# Minibinder swaps against a bacterial DUF4318 domain-containing protein

Target, a bacterial DUF4318 domain-containing protein: MKWLHPSFWVTYDKSTYPTVADAQQAIERYCRENGHTCRFLEDDTVEIDGVPHEIYRGYEPGSRGNYGIKCRKL

Starting minibinder: QRLRRYSRRAIRAARMIRDMLLGRLDRARGRRLSAAELERIAAEIQARVVEEYGEEIVLEALRALRRESPEAYEVQLRYNRRRNPDLARAILQ

Folding the sequences together gives this model.
Amino acid sequence: MKWLHPSFWVTYDKSTYPTVADAQQAIERYCRENGHTCRFLEDDTVEIDGVPHEIYRGYEPGSRGNYGIKCRKL
Amino acid sequence: QRLRRYSRRAIRAARMIRDMLLGRLDRARGRRLSAAELERIAAEIQARVVEEYGEEIVLEALRALRRESPEAYEVQLRYNRRRNPDLARAILQ
Repeated sequence: MKWLHPSFWVTYDKSTYPTVADAQQAIERYCRENGHTCRFLEDDTVEIDGVPHEIYRGYEPGSRGNYGIKCRKL
Repeated sequence: QRLRRYSRRAIRAARMIRDMLLGRLDRARGRRLSAAELERIAAEIQARVVEEYGEEIVLEALRALRRESPEAYEVQLRYNRRRNPDLARAILQ
């Protein structure tokens, strides 16, 4: 369990719980800013540079009450 | 396993309820929320679950929520006892 695939948080600057669209927009921005390709497969899945990732939308620990978007390689 | 096996959708919906409540409590920064505030928050969370997952998932999601977050479960149960008593009864089976 400790050796799950790497994950990373994507910037999300709103105080409301992210919608699917909010998460996709944030991930698209992240990919554009960092030179990655992205293709959304399902509401909870995105290919980043051809590698599928799971999308988590929820509470971001350490964020002082903010929500976050996390991508984890499948 | 002591409990039912819940669908993936119900578990996702339950986790969304947990996370939405956590965000609202953390935003309060330790201020005690009144019963009325918690009721409004519970209503907002449940409406959002219906919007995203459909009304039919609610019972299973709320049953699954007991394991995912006992605190969120109690908030949603109290709300449903008042607003949707048949649903609350079904949850408590």

All structures were modeled, and the effects on binding were estimated from them without any experimental test.

## p.Met20Val and p.Arg48Leu

The mutant with p.Met20Val in the binder's helix 1 and p.Arg48Leu in helix 2 underperformed the starting design in silico. One swap shortened a flexible hydrophobic side chain, and the other removed a positive charge. Neither design settled reliably on the target, so contacts could not explain the loss.

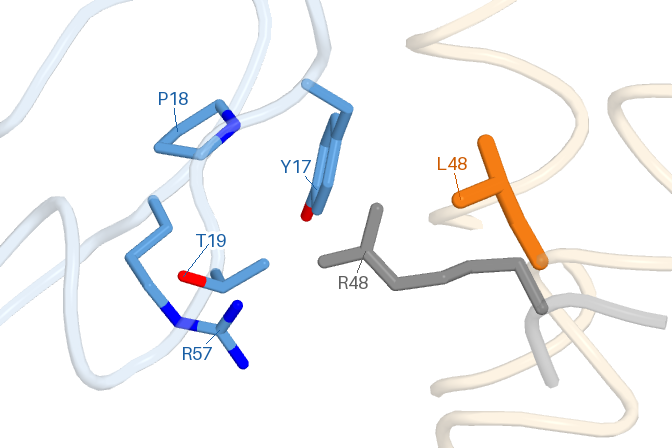
Binder p.Arg48Leu with target Tyr17, Pro18, Thr19 and Arg57; close-ups show the old side chain in gray, the new one in orange and target residues in blue. Only one of the repeated predictions is pictured each time, with dashes for its possible hydrogen bonds; some don't hold up in repeat predictions, and the text doesn't count them.

## p.Arg27Leu and p.Glu52Tyr

Predicted affinity fell with p.Arg27Leu in helix 1 and p.Glu52Tyr in helix 2. Both traded a charge for a more hydrophobic side chain. The binder's placement remained uncertain, and the starting design stayed the running best.

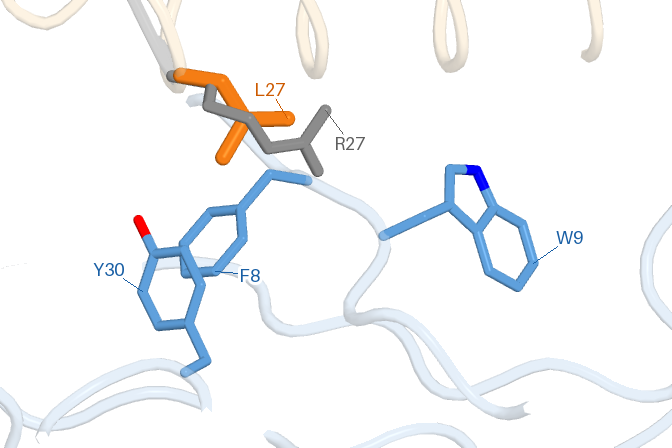
Binder p.Arg27Leu with target Phe8, Trp9 and Tyr30, the old binder superimposed on the new pose.

## p.Met16Phe and p.Leu22Arg

Two helix 1 swaps, p.Met16Phe and p.Leu22Arg, together came out behind in the prediction. They introduced a rigid ring and a positive charge at formerly aliphatic positions. With no dependable model of the complex, the cause was unclear.

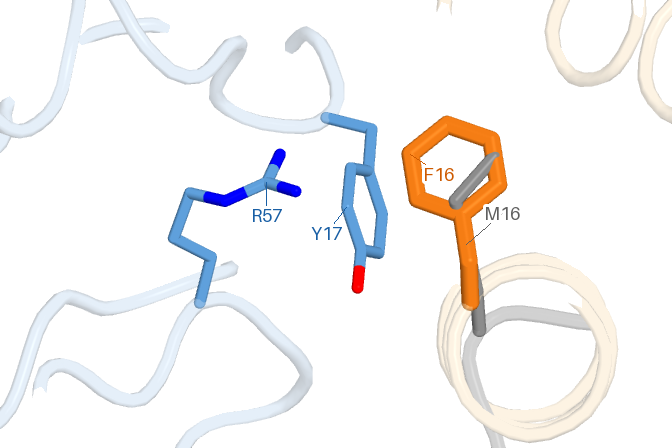
Binder p.Met16Phe with target Tyr17 and Arg57.

## p.Met16Phe and p.Asp19Gln

Pairing p.Met16Phe with p.Asp19Gln, which put a longer, neutral amide in helix 1, was computed to be unfavorable. Again no clear binding mode emerged. Phe16 was common to this mutant and the previous one, but it was never tested alone and could not be singled out.

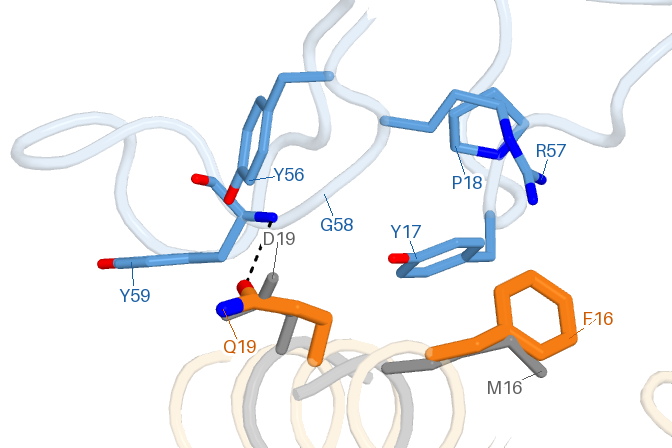
Binder p.Asp19Gln and p.Met16Phe with target Tyr17, Pro18, Tyr56, Arg57, Gly58 and Tyr59.

## p.Arg29Gly

In the loop after helix 1, p.Arg29Gly left predicted affinity essentially unchanged. Removing the charged side chain and allowing more backbone freedom did not resolve where the binder sat. The swap was not kept.

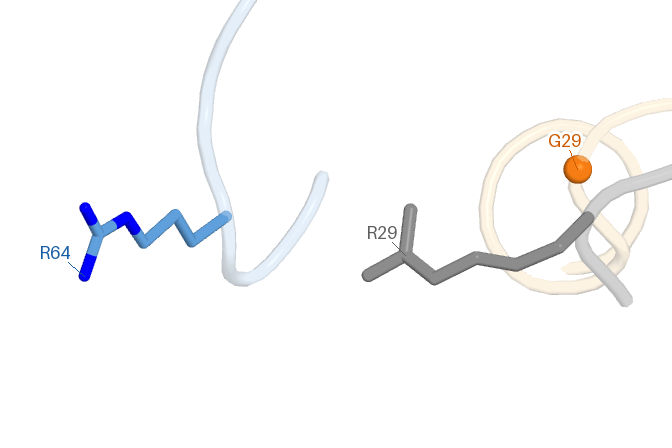
Binder p.Arg29Gly with target Arg64.

## p.Asp19Tyr and p.Glu52Gln

The mutant combining p.Asp19Tyr and p.Glu52Gln underperformed in silico. It lost an acidic group from each of the first two helices, gaining a bulky ring and a neutral amide. Its position on the target was too uncertain to link either swap to a contact.

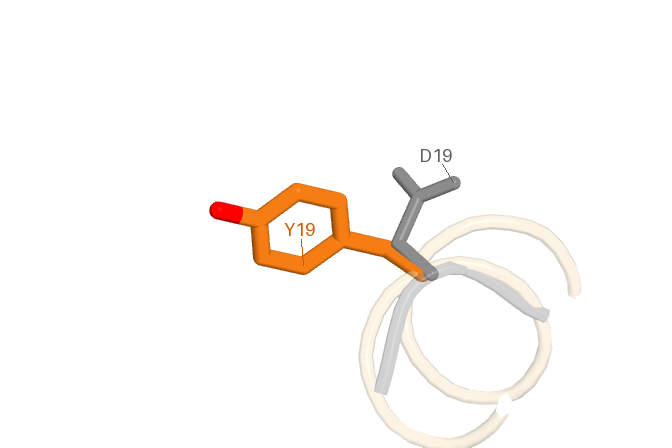
Binder p.Asp19Tyr, the old binder superimposed on the new pose, with no target residue near enough to draw.

## p.Arg29Glu and p.Glu52Gln

Combining p.Arg29Glu with p.Glu52Gln also came out behind in the prediction. This reversed a charge in the loop and neutralized one in helix 2. The model still offered no trustworthy interface to account for the result.

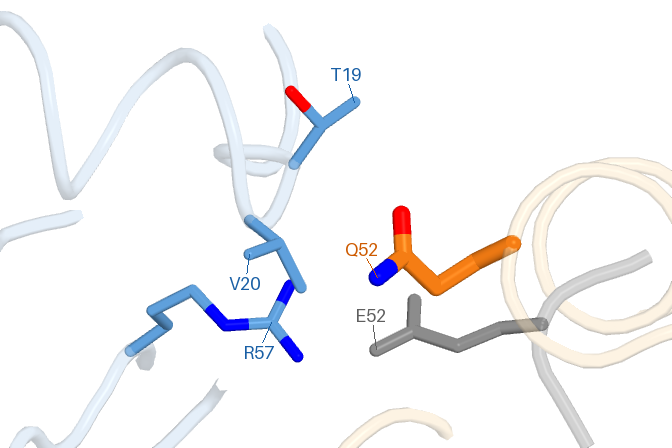
Binder p.Glu52Gln with target Thr19, Val20 and Arg57.

## p.Glu52Phe

On its own, p.Glu52Phe was computed to be unfavorable. Although the binding mode stayed unresolved, this mutant isolated position 52 and suggested that a carboxylate suited it better than a hydrophobic ring. The starting design remained the running best.

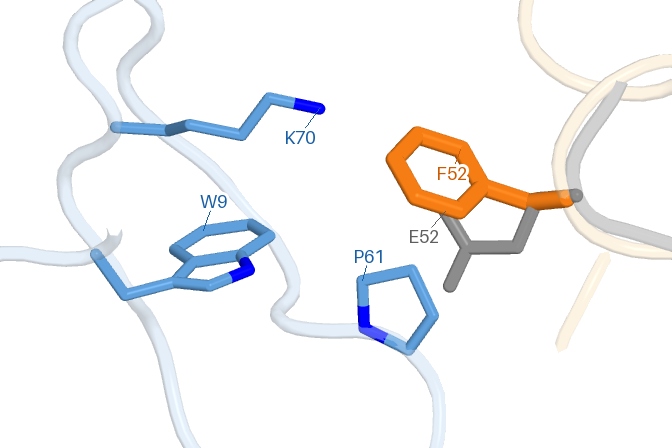
Binder p.Glu52Phe with target Trp9, Pro61 and Lys70, the old binder superimposed on the new pose.

## p.Arg29Lys

Predicted affinity rose with p.Arg29Lys, and this mutant became the running best. The swap kept the loop's positive charge, replacing a broad guanidinium group with a smaller amine. Lys29 made no lasting contact with the target, so direct interactions did not explain the gain.

The binder now had a defined placement, however. Its helix 1 lay against the target around Tyr56, Gly58 and Tyr59, while binder Glu52 reached target Arg57 from helix 2.

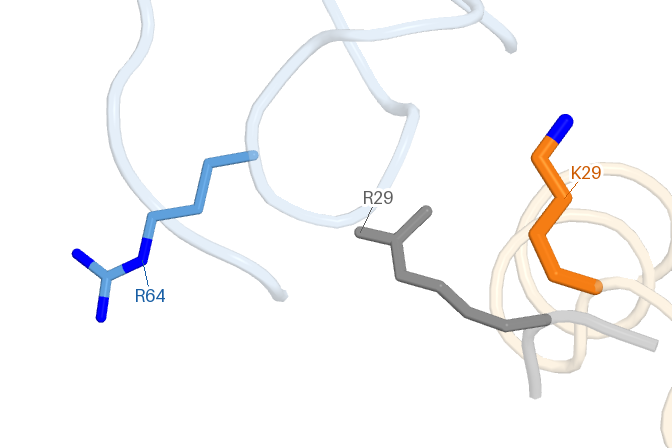
Binder p.Arg29Lys with target Arg64.

## p.Glu52Pro

With p.Glu52Pro, the mutant fell far behind the running best in the prediction. Binder Glu52 had formed a salt bridge with Arg57 on a target strand, and with proline the complex could no longer be placed reliably.

Proline cannot pair with that charge, and it lacks the backbone NH that a helix uses for hydrogen bonding. Either defect could have contributed. A preference for the acid would also fit the earlier Phe, Tyr and Gln mutants at this position, although those had no dependable pose and only Phe was tested alone.

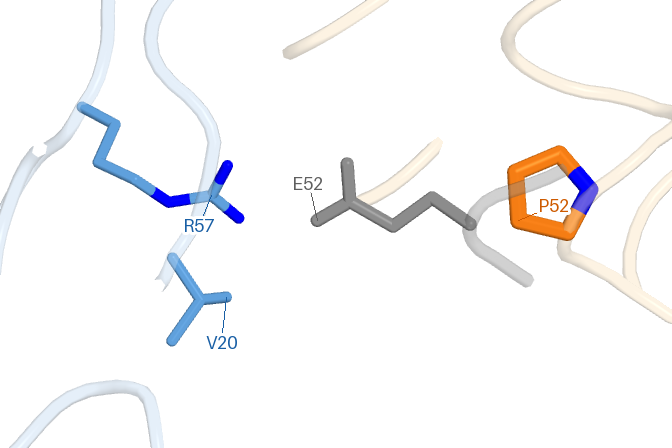
Binder p.Glu52Pro with target Val20 and Arg57, the mutant superimposed on the earlier design's pose.

## p.Asp19Val and p.Leu22Phe

Together, p.Asp19Val and p.Leu22Phe were computed to be strongly unfavorable. Binder Asp19 had hydrogen-bonded to target Tyr56 and rested against Gly58 and Tyr59, while binder Leu22 also leaned on Tyr59. The mutant lost that defined placement.

Valine's side chain cannot form hydrogen bonds, and the larger phenylalanine may have crowded target Tyr59. Their separate effects were unknown, and the Lys29 design stayed the running best.

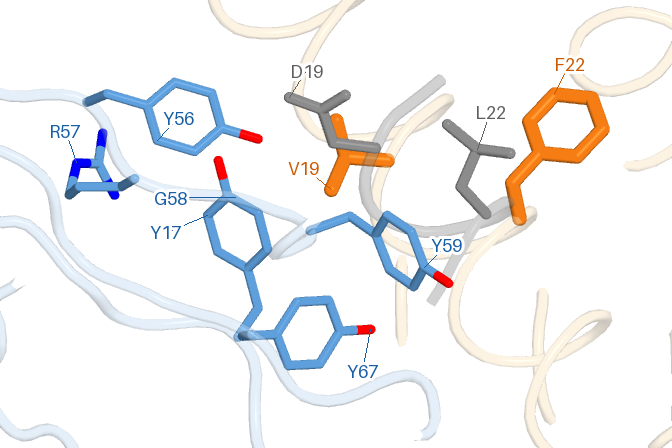
Binder p.Asp19Val and p.Leu22Phe with target Tyr17, Tyr56, Arg57, Gly58, Tyr59 and Tyr67.

## p.Gly23Tyr

The helix 1 swap p.Gly23Tyr outperformed the running best in silico and was carried forward. Binder Gly23 had only grazed target Tyr59, Gly65, Asn66 and Tyr67. The new ring nestled against target Ser15, Tyr59 and Tyr67, and the residue hydrogen-bonded to the Ser15 backbone. Tyrosine probably filled space that glycine left empty among these loops, offering aromatic surface and a polar tip.

Nearby, binder Asp19 gained a hydrogen bond to the target Tyr59 backbone, and binder Leu22 reached target Pro61. The gain came despite lost hydrogen bonds from the binder Met20 backbone to target Tyr67, and from binder Arg27 to the backbones of target Ser15 and Gly65.

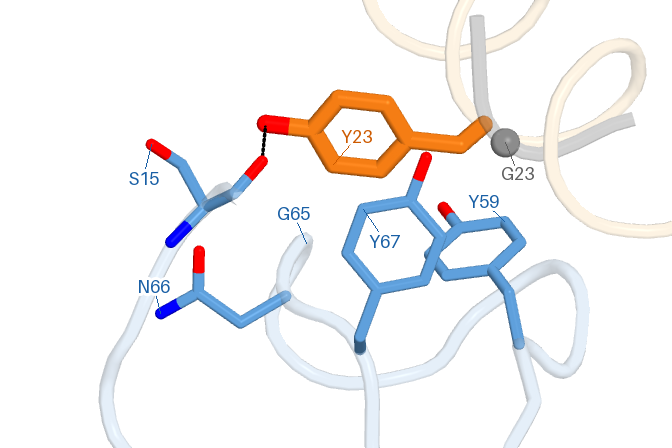
Binder p.Gly23Tyr with target Ser15, Tyr59, Gly65, Asn66 and Tyr67.

## p.Tyr23Gly and p.Glu74Ala

Predicted affinity fell when the reversion p.Tyr23Gly was combined with p.Glu74Ala in helix 4. Binder position 74 had no persistent target contact in either form, whereas position 23 gave up its packing and hydrogen bond and again only brushed the target loops.

Binder Met20 and Arg27 regained hydrogen bonds to target Tyr67 and Ser15, respectively, and binder Asp26 met target Asn66. However, binder Arg12 stopped packing against target Asp44, and the contacts recently gained by binder Asp19 and Leu22 disappeared. Losing the ring was the likelier cause, given the previous mutant, though an effect of Ala74 could not be excluded. The running best kept Tyr23.

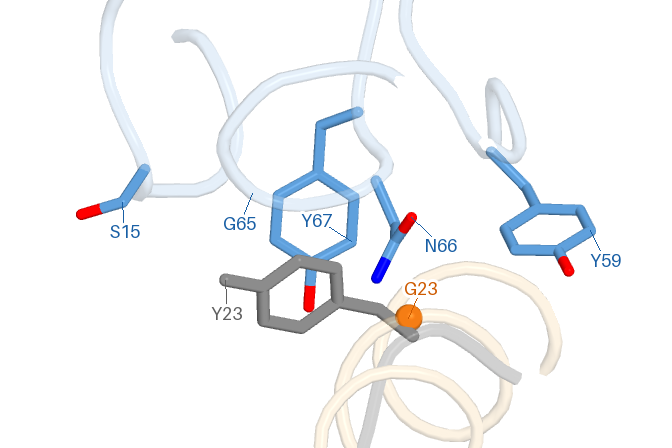
Binder p.Tyr23Gly with target Ser15, Tyr59, Gly65, Asn66 and Tyr67.

## p.Arg12Leu and p.Leu22Asn

The mutant carrying p.Arg12Leu and p.Leu22Asn, both in helix 1, came out ahead in the prediction and became the running best. Binder Leu12 still lay against target Asp44 but could not keep arginine's salt bridge. Binder Arg8 formed one with Asp44 instead, perhaps compensating.

Binder Asn22 touched target Tyr59 and Pro61 just as leucine had, so this position did not appear to require a hydrophobic side chain. Binder Tyr23 lost its hydrogen bond to the target Ser15 backbone. These contacts gave no clear reason for the gain, and neither swap was isolated.

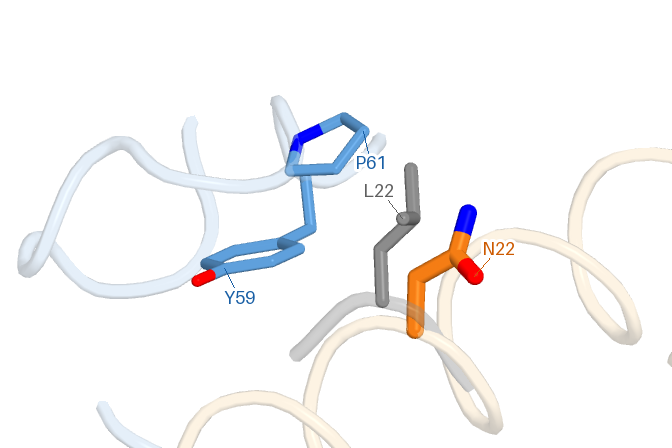
Binder p.Leu22Asn with target Tyr59 and Pro61.

## p.Leu12Arg and p.Arg15Trp

Reverting with p.Leu12Arg while adding p.Arg15Trp was computed to be favorable, and both swaps were kept. Where leucine had merely packed against target Asp44, binder Arg12 added salt bridges to Asp44 and Glu54 and a hydrogen bond to the Ile55 backbone. Binder Arg8 gave up its bridge to Asp44.

About one helical turn along, binder Arg15 had made no stable target contact, but Trp15 laid its broad ring against target Tyr56. A cation facing acids and an indole facing an aromatic residue were both plausible contributors, though their shares could not be separated.

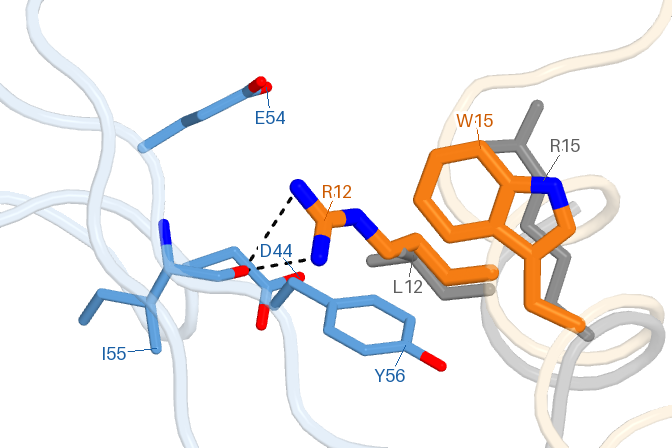
Binder p.Leu12Arg and p.Arg15Trp with target Asp44, Glu54, Ile55 and Tyr56.

## p.Tyr23Ala

Predicted affinity fell sharply with p.Tyr23Ala, and the swap was dropped. In the running best, binder Tyr23 packed against target Ser15, Tyr59 and Tyr67 and hydrogen-bonded to Asn66. Alanine still touched target Tyr59 and Tyr67, along with Gly65, but lost the Ser15 contact and the hydrogen bond.

Binder Asn22 also lost contact with target Pro61, and binder Tyr53 lost its hydrogen bond to target Arg57. New hydrogen bonds from binder Arg18 to target Tyr56, and from binder Arg27 to the target Ser15 and Gly65 backbones, did not compensate. Since alanine favors helices, this result suggested that tyrosine's advantage over glycine came from its bulk and polar tip more than from helix stabilization.

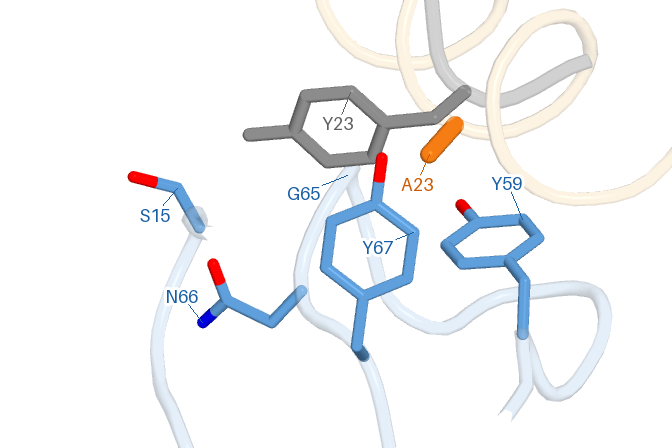
Binder p.Tyr23Ala with target Ser15, Tyr59, Gly65, Asn66 and Tyr67.

## The final design

The best design overall carried p.Arg15Trp, p.Leu22Asn, p.Gly23Tyr and p.Arg29Lys. It far outperformed the starting design in silico, and its interface was modeled with confidence.

Final sequence: QRLRRYSRRAIRAAWMIRDMLNYRLDRAKGRRLSAAELERIAAEIQARVVEEYGEEIVLEALRALRRESPEAYEVQLRYNRRRNPDLARAILQ

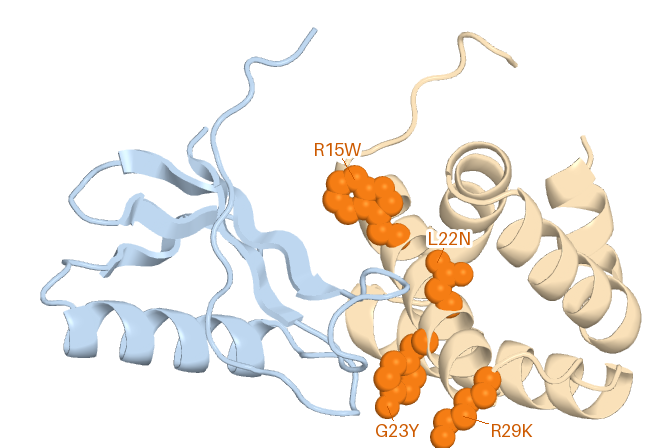
The whole final complex, with the target in pale blue, the binder in pale orange and side chains that differ from the start as orange spheres.

## What the predictions favored on this target

The predictions favored a binder whose helix 1 covered the target's exposed tyrosines. The clearest preference was for a large aromatic residue with a polar tip at binder position 23, where tyrosine met target Ser15, Tyr59, Asn66 and Tyr67. Binder Trp15 covered target Tyr56, Met16 and Met20 supplied flexible hydrophobic packing against target Tyr17, and Met20 also reached Tyr67. Position 22 accepted leucine or asparagine beside target Tyr59 and Pro61.

Polar contacts surrounded this packing. Binder Arg12 matched target Asp44 and Glu54, although leucine was tolerated when Arg8 bridged to Asp44. Binder Asp19 hydrogen-bonded to target Tyr56 and the Tyr59 backbone, and binder Asp26 to target Tyr59 and the Gly62 backbone. From helix 2, the acidic Glu52 and hydrogen-bonding Tyr53 engaged target Arg57. Lysine was favored at binder position 29, for reasons the contacts did not reveal.

The predictions argued against small residues at binder position 23 and against proline or phenylalanine at 52. Every mutant that replaced Asp19, Met16 or Met20 also came out behind, but each carried a second swap, so the case for keeping those residues was less direct.